A nanobody against a TubC docking domain

An arginine stood in the middle of this site, on a helix flanked by other charged residues and next to an exposed strand. It belonged to a TubC N-terminal docking domain-containing protein from Diaphorobacter. Every structure and every effect on binding described here was predicted by computation, not measured.

The target sequence: MTAAAILETLRDAGLQLNLTSEHTIKVKPATLLNDELRTLIRSHKDELAKLLEAEIDAHERGLDVWKEQTRWRERSTSYYMHHIGCADCIAAGRGAGYGERCAAGAGLWTVYQQASAKGAGC

The starting nanobody, numbered sequentially along its chain: EVQLVESGGGTVQPGGSLRLSCEVSGTGPYPHTMGWDRQAPGKQRELVATIYSDGSINYADSVKGRFAISRDKDKNTVYLEMNNLKPEDTAVYYCDVELLDGGGLILLYSWGQGTQVTVSS

Co-folded model of the target and the binder:
């Protein structure tokens, strides 16, 4: 029986398992445990701990992706809101020969370009 | 925070003896089940000996008759007396416990850092 199958069995029984330190698994509510489930957890605690640690790591990676998307959204919004209200920046966006962005707009454009490239622009 | 500290490991010749100790420290949780596991390099973890809350004891077949587990309820300490040691007993030995907390609503499975036992001629 794999550690993943064991963890699924325990969760289907209504148990919550958390890794509280490198060497401690907390299980609640203990009233749902019987001798068989307690032995199953104890016999496979190394594998269960590794699986729980991997779940924590995967969750943290998802938060990192969300943070990058949020930064891009904020920077895109900041650039756009300046651009639509600034004649110099509107003109510069039309291409070569239409002048330069204002200092504030140039800064926002640079930050927007960096965020867009990091998001793979694709 | 619960702390488990193993001691008593070392190097011994075949046929020798060692006594491992594990002290459970920390406030609140009460030890329910206590025991010992071992892991040799490149091998799977093996349950060695367990002492349950009702005082019953279980041993792995490979150590039965040679190892003895006991506990001191007054000190929250579990012992493993290892006699007639063999080279195949070489491993890191881990103390492991089940602890009750939260008025019995929470069970903690905790284990120590391990203590090395080496049996070599």
């Amino acid at each position: 029986m794999t550690a993943a199958a064991i963890l699924e069995t325990l969760r289907d029984a209504g148990l919550q398992l958390n890794l509280t330190s490198e060497h401690t698994i907390k299980v609640k509510p203990a009233t749902l445990l019987n001798d068989e489930l307690r032995t199953l957890i104890r016999s496979h605690k190394d594998e269960l701990a590794k699986l729980l640690e991997a779940e924590i790591d995967a969750h943290e990676r998802g938060l990192d992706v969300w943070k990058e998307q949020t930064r891009w959204r904020e920077r895109s919004t900041s650039y756009y809101m300046h651009h639509i209200g600034c004649a110099d920046c509107i003109a510069a966006g039309r291409g070569a020969g239409y002048g330069e962005r204002c200092a504030a707009g140039a800064g926002l454009w640079t930050v927007y370009q960096q965020a867009s490239a990091k998001g793979a622009g694709c | 925070e619960v702390q488990l500290v193993e001691s008593g490991g070392g190097t011994v010749q075949p046929g020798g003896s060692l006594r491992l100790s594990c002290e459970v420290s920390g406030t609140g949780p009460y030890p329910h089940t206590m025991g010992w596991d071992r892991q040799a390099p490149g091998k799977q973890r093996e349950l060695v000996a367990t002492i349950y809350s009702d005082g019953s004891i279980n041993y792995a077949d490979s150590v039965k008759g040679r190892f003895a587990i006991s506990r001191d309820k007054d000190k929250n300490t579990v012992y493993l007396e290892m006699n007639n040691l063999k080279p195949e007993d070489t491993a890191v030995y881990y103390c492991d416990v089940e602890l009750l907390d939260g008025g019995g609503l929470i069970l903690l499975y905790s284990w120590g850092q391990g203590t090395q036992v080496t049996v070599s001629s």

That arginine was the target's R42. In the starting design, the first reference, the binder's T50 hydrogen-bonded to it, and D96 formed salt bridges with both it and the target's K45. The binder's D37 also paired with K45, and E98 with the target's R38. Further along CDR3, the binder's backbone hydrogen-bonded to the target's H23, I25, V27 and A30.

With E98Q, predicted affinity fell sharply. The binder's glutamate had paired with target R38, and glutamine, similar in size but uncharged, left no reliable pose. The charge itself probably mattered.

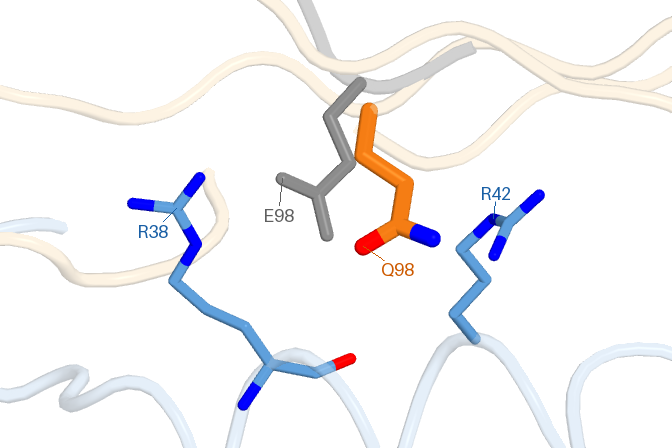
E98Q laid onto the reference pose near target R38 and R42, with the old side chain gray, the new one orange and target residues blue. Dashes in these pictures mark polar contacts in a single prediction; the discussion ignores those that don't recur across predictions.

For T50I+G104Y, the predicted effect was strongly negative. Isoleucine still lay against target R42 but lacked threonine's hydrogen bond, while tyrosine only grazed the target's A30 and T31. The binder's L108 also lost its packing on target T24. The missing hydroxyl was a plausible cause, though neither substitution was tested alone.

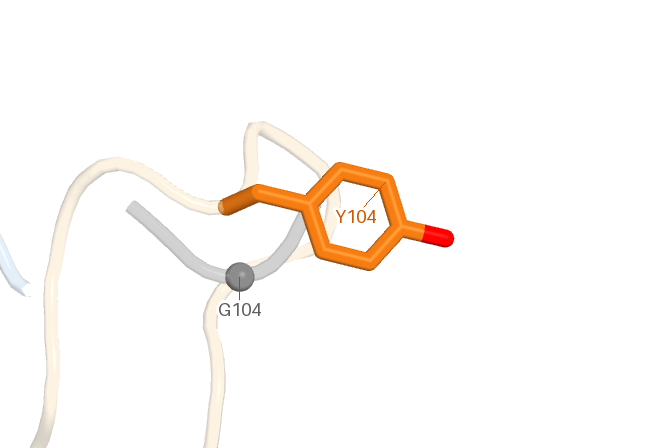
G104Y, with no target residue close enough to be drawn.

H32L raised predicted affinity and became the reference. In CDR1, histidine had made no lasting contact, and leucine merely brushed target R38. The binder's T33 now packed on target R42 and its L107 on A30, while its R45 lost a salt bridge to target D46. The benefit may have been indirect, through the seating of neighbouring residues.

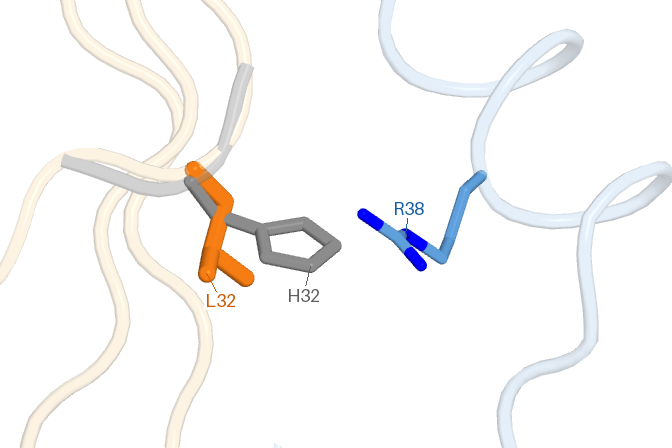
H32L beside target R38.

Computed binding went up with L105D+L107R, and both were carried forward. These CDR3 positions kept their backbone hydrogen bonds to target A30 and V27. Arginine still packed on the target's A30 and L33, as its long aliphatic stem allows, but brought a like charge near R38. The contacts did not explain the gain.

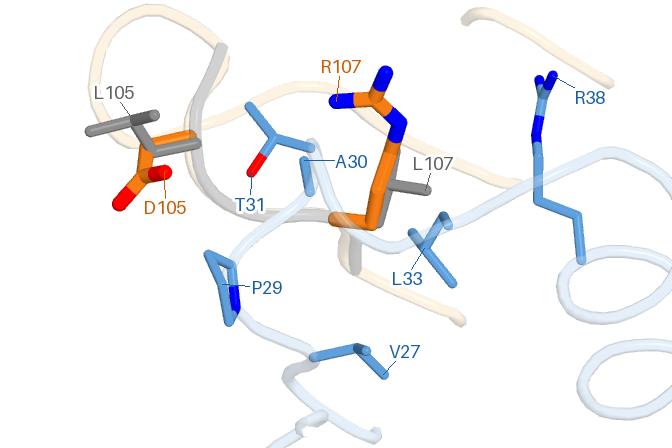
L105D+L107R among target V27, P29, A30, L33 and R38.

L32F+Y109W left predicted affinity about level, so the reference stayed. Phenylalanine lost leucine's light touch on target R38. Tryptophan kept tyrosine's backbone bond to target I25 and its packing on V27, I41 and R42, and also reached L33 and R38. The hollow between strand and helix apparently had room for a larger ring, without a net benefit here.

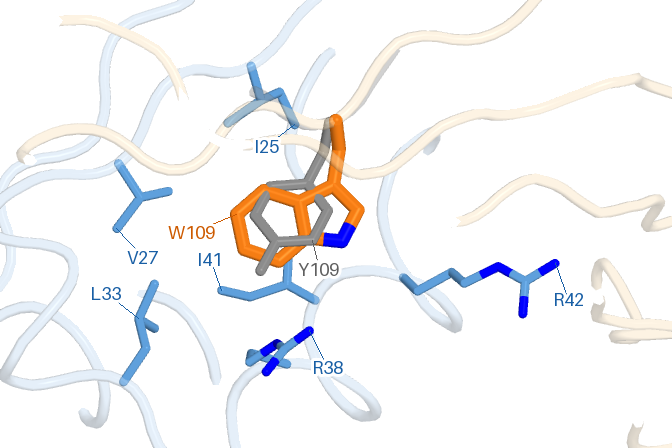
Y109W among target I25, V27, L33, R38, I41 and R42.

Predicted affinity decreased steeply with D96S+Y109N+S110G, and no dependable complex emerged. The variant removed the acid that bridged target R42 and K45, the ring lying on V27 and I41, and the hydroxyl beside H23 and T24. Any of these losses could have contributed.

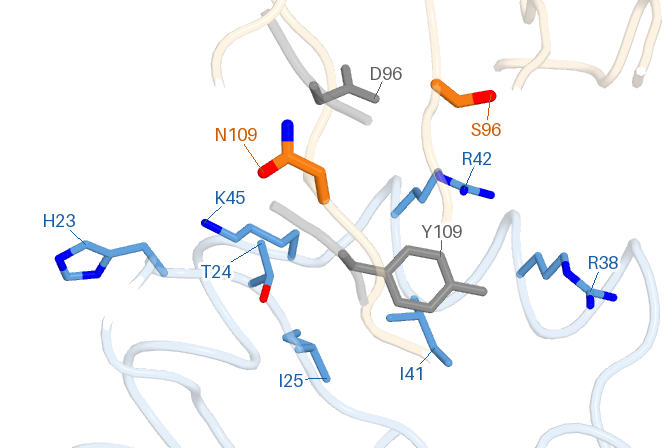
D96S and Y109N near target I25, I41, R42 and K45.

The predicted effect of R107F+Y109F+S110T was negative. Both phenylalanines kept the backbone bonds and packed on target L33 and R38, though the ring at 109 no longer touched R42. Threonine retained serine's hydrogen bonds to target H23 and T24. With so much preserved, the contacts offered no clear cause.

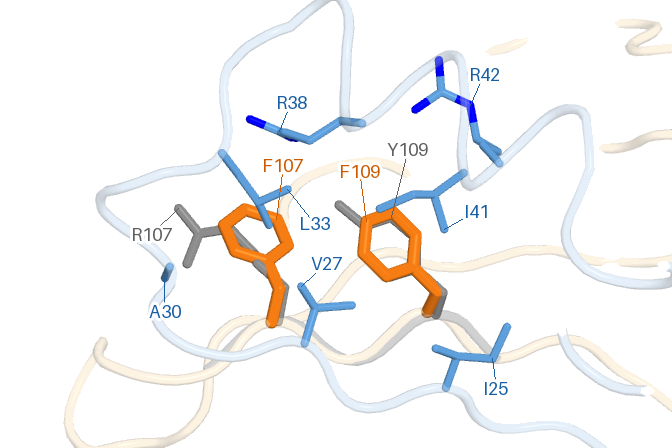
R107F and Y109F among target V27, A30, L33, R38 and I41.

With E98K+D105L, computed binding went far down, leaving no credible pose. Lysine put a positive charge where glutamate had paired with target R38. Since leucine at 105 had been accommodated in earlier references, the charge reversal was the likelier culprit.

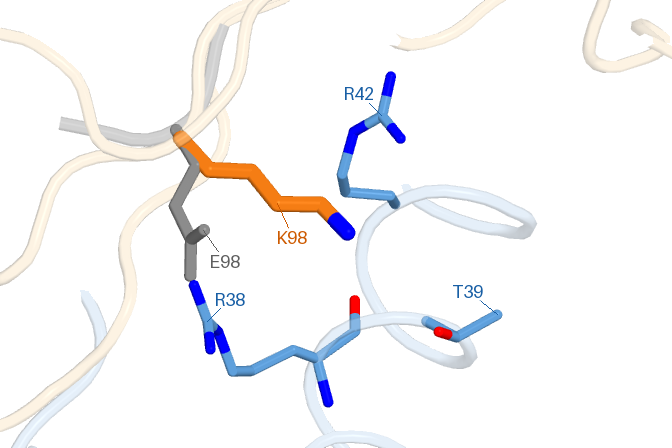
E98K laid onto the reference pose near target R38, T39 and R42.

E98H+R107L lowered predicted affinity greatly. Histidine packed on target R38 without replacing the salt bridge. Leucine kept the backbone bond to target V27 but, unlike arginine, did not pack on A30. The result again suggested that binder position 98 needed an acid, although undoing L107R may have added to the cost.

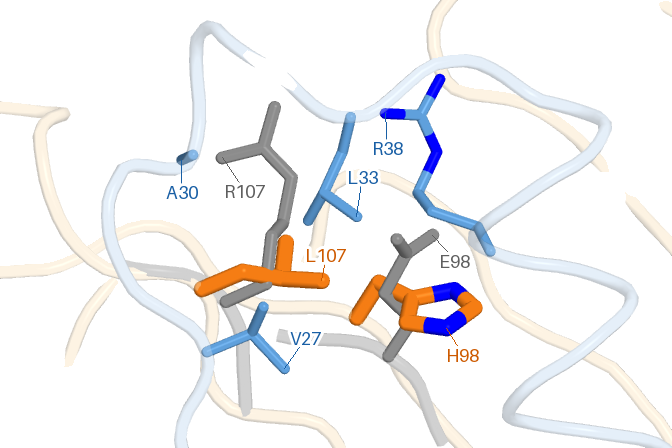
E98H+R107L with target V27, A30, L33 and R38.

L100R made no appreciable difference to predicted affinity and was set aside. Neither side chain held a steady contact with the target, which probably explained the tolerance at this CDR3 position.

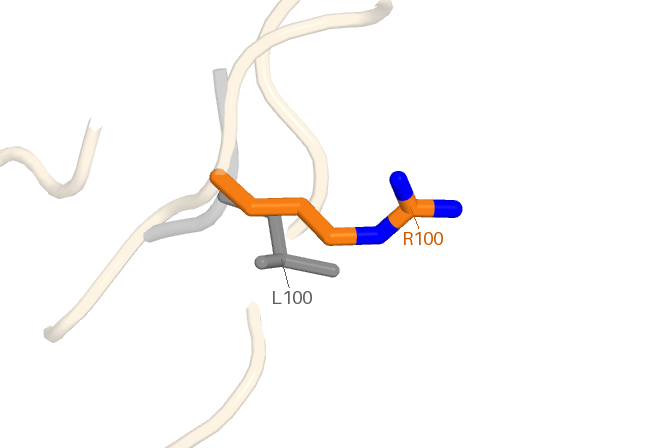
L100R, with no target residue near enough to be shown.

For P31I+I106L+L108T, the predicted effect was roughly neutral, and the reference was unchanged. Binder position 31 remained out of contact, and 106 shifted its packing from target K26 to K28. Threonine at 108 gave up leucine's packing on target T24 but hydrogen-bonded to K26, which also gained a salt bridge from the binder's D101. New polar contacts did not guarantee a gain.

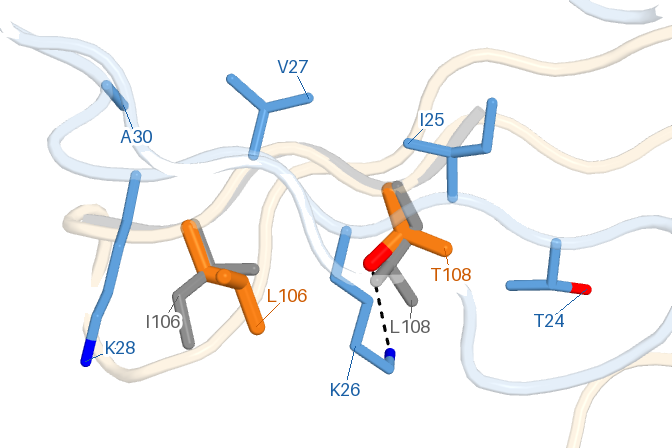
I106L and L108T along target T24 to K28.

Predicted affinity increased with T33Y+L100R+L108T, which became the reference. Tyrosine packed on target R42 as threonine had, while the binder's Y109 lost that contact. R100 stayed clear of the target, and T108 and D101 again engaged target K26. An aromatic face suits arginine's flat charged group, and the other substitutions had appeared in neutral variants, so T33Y was a reasonable suspect, but it was never isolated.

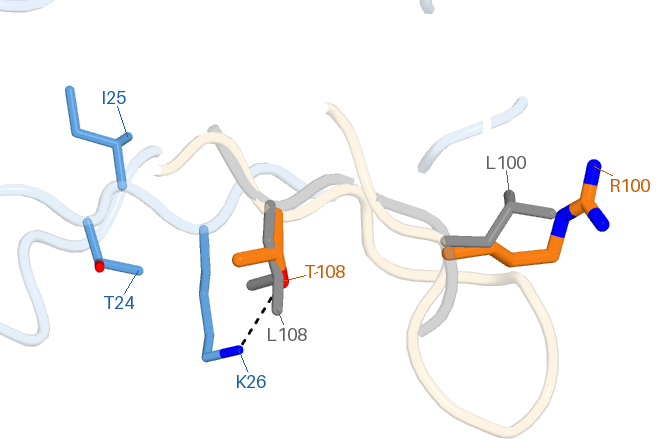
L100R and L108T, with target T24, I25 and K26.

G35V+Y109R sent computed binding sharply down, with no trustworthy pose. The binder's glycine had lain just within reach of target R42, where valine might crowd, and arginine replaced the ring resting on target V27 and I41.

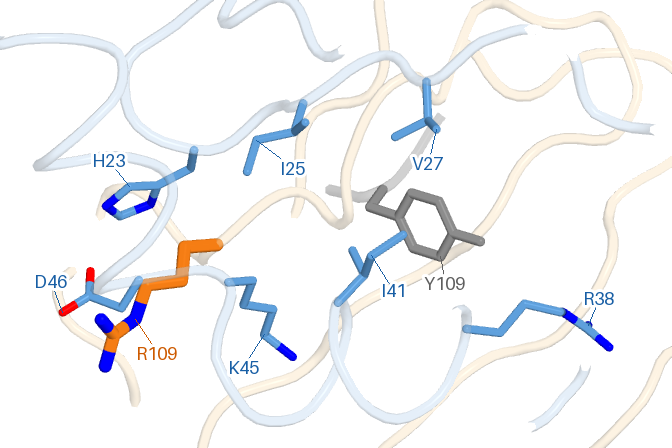
Y109R laid onto the reference pose near target I25, V27, R38, I41 and K45.

With Y109R alone, predicted affinity also fell steeply, and the pose was again uncertain. This substitution was therefore sufficient, leaving the effect of G35V unknown. A positive side chain probably fitted poorly in a hydrophobic hollow rimmed by the target's own arginines.

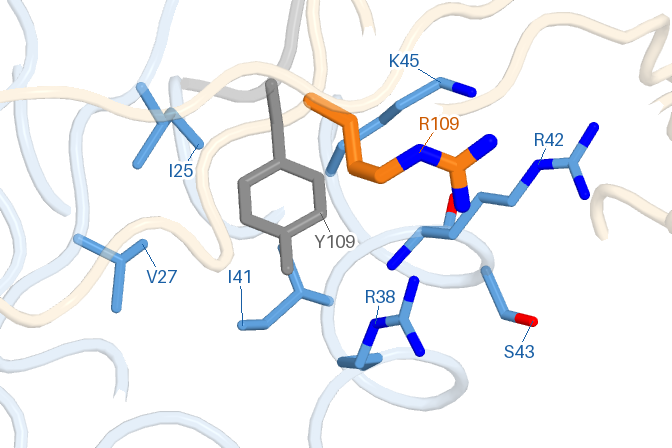
Y109R laid onto the reference pose among target V27, R38, I41 and R42.

T50V+G104I+S110W had a strongly negative predicted effect and yielded no convincing complex. Valine, like isoleucine before it, lacked the hydroxyl that bonded to target R42. Isoleucine added bulk near target A30, and tryptophan replaced a small serine bonded to H23 and T24. Their shares could not be separated.

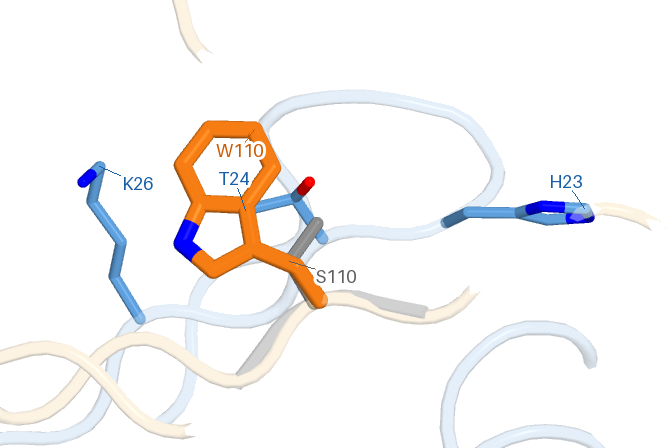
S110W laid onto the reference pose beside target H23, T24 and K26.

The best design overall carried H32L+T33Y+L100R+L105D+L107R+L108T. Its predicted affinity was far above that of the start, and its interface was modelled with confidence.

Its sequence: EVQLVESGGGTVQPGGSLRLSCEVSGTGPYPLYMGWDRQAPGKQRELVATIYSDGSINYADSVKGRFAISRDKDKNTVYLEMNNLKPEDTAVYYCDVELRDGGGDIRTYSWGQGTQVTVSS

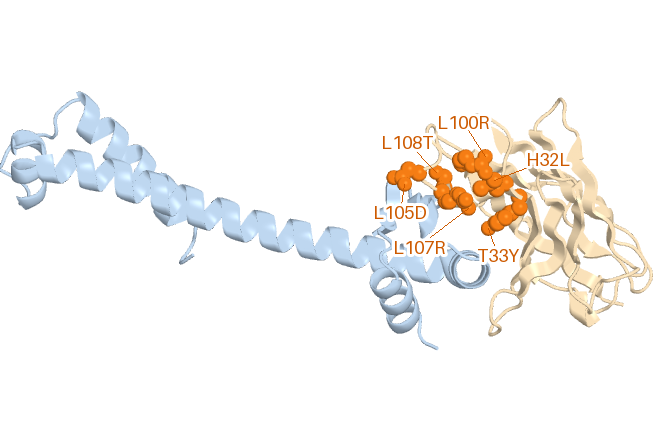
The whole final complex, with the target pale blue, the binder pale orange and side chains that differ from the start as orange spheres.

For this target, the predictions favored acids facing the basic helix: most clearly binder E98 against target R38, alongside D96 against R42 and K45, and the untested D37 against K45. Around target R42, they favored keeping the hydroxyl of binder T50, with tyrosine at 33 and leucine nearby at 32.

Along the target's strand, they favored CDR3 backbone pairing, a large aromatic at binder 109, either tyrosine or tryptophan, and a small hydroxyl side chain at 110. The binder's W111, never varied, packed on target H23, I25, K45 and A49. Aspartate at 105 and arginine at 107 were favored as a pair, and threonine at 108 suited target K26. The clearest things to avoid were removing the negative charge at 98 and placing arginine at 109. On weaker evidence from combined substitutions, the predictions also disfavored a purely hydrophobic residue at 50 and added bulk at 104 or 110.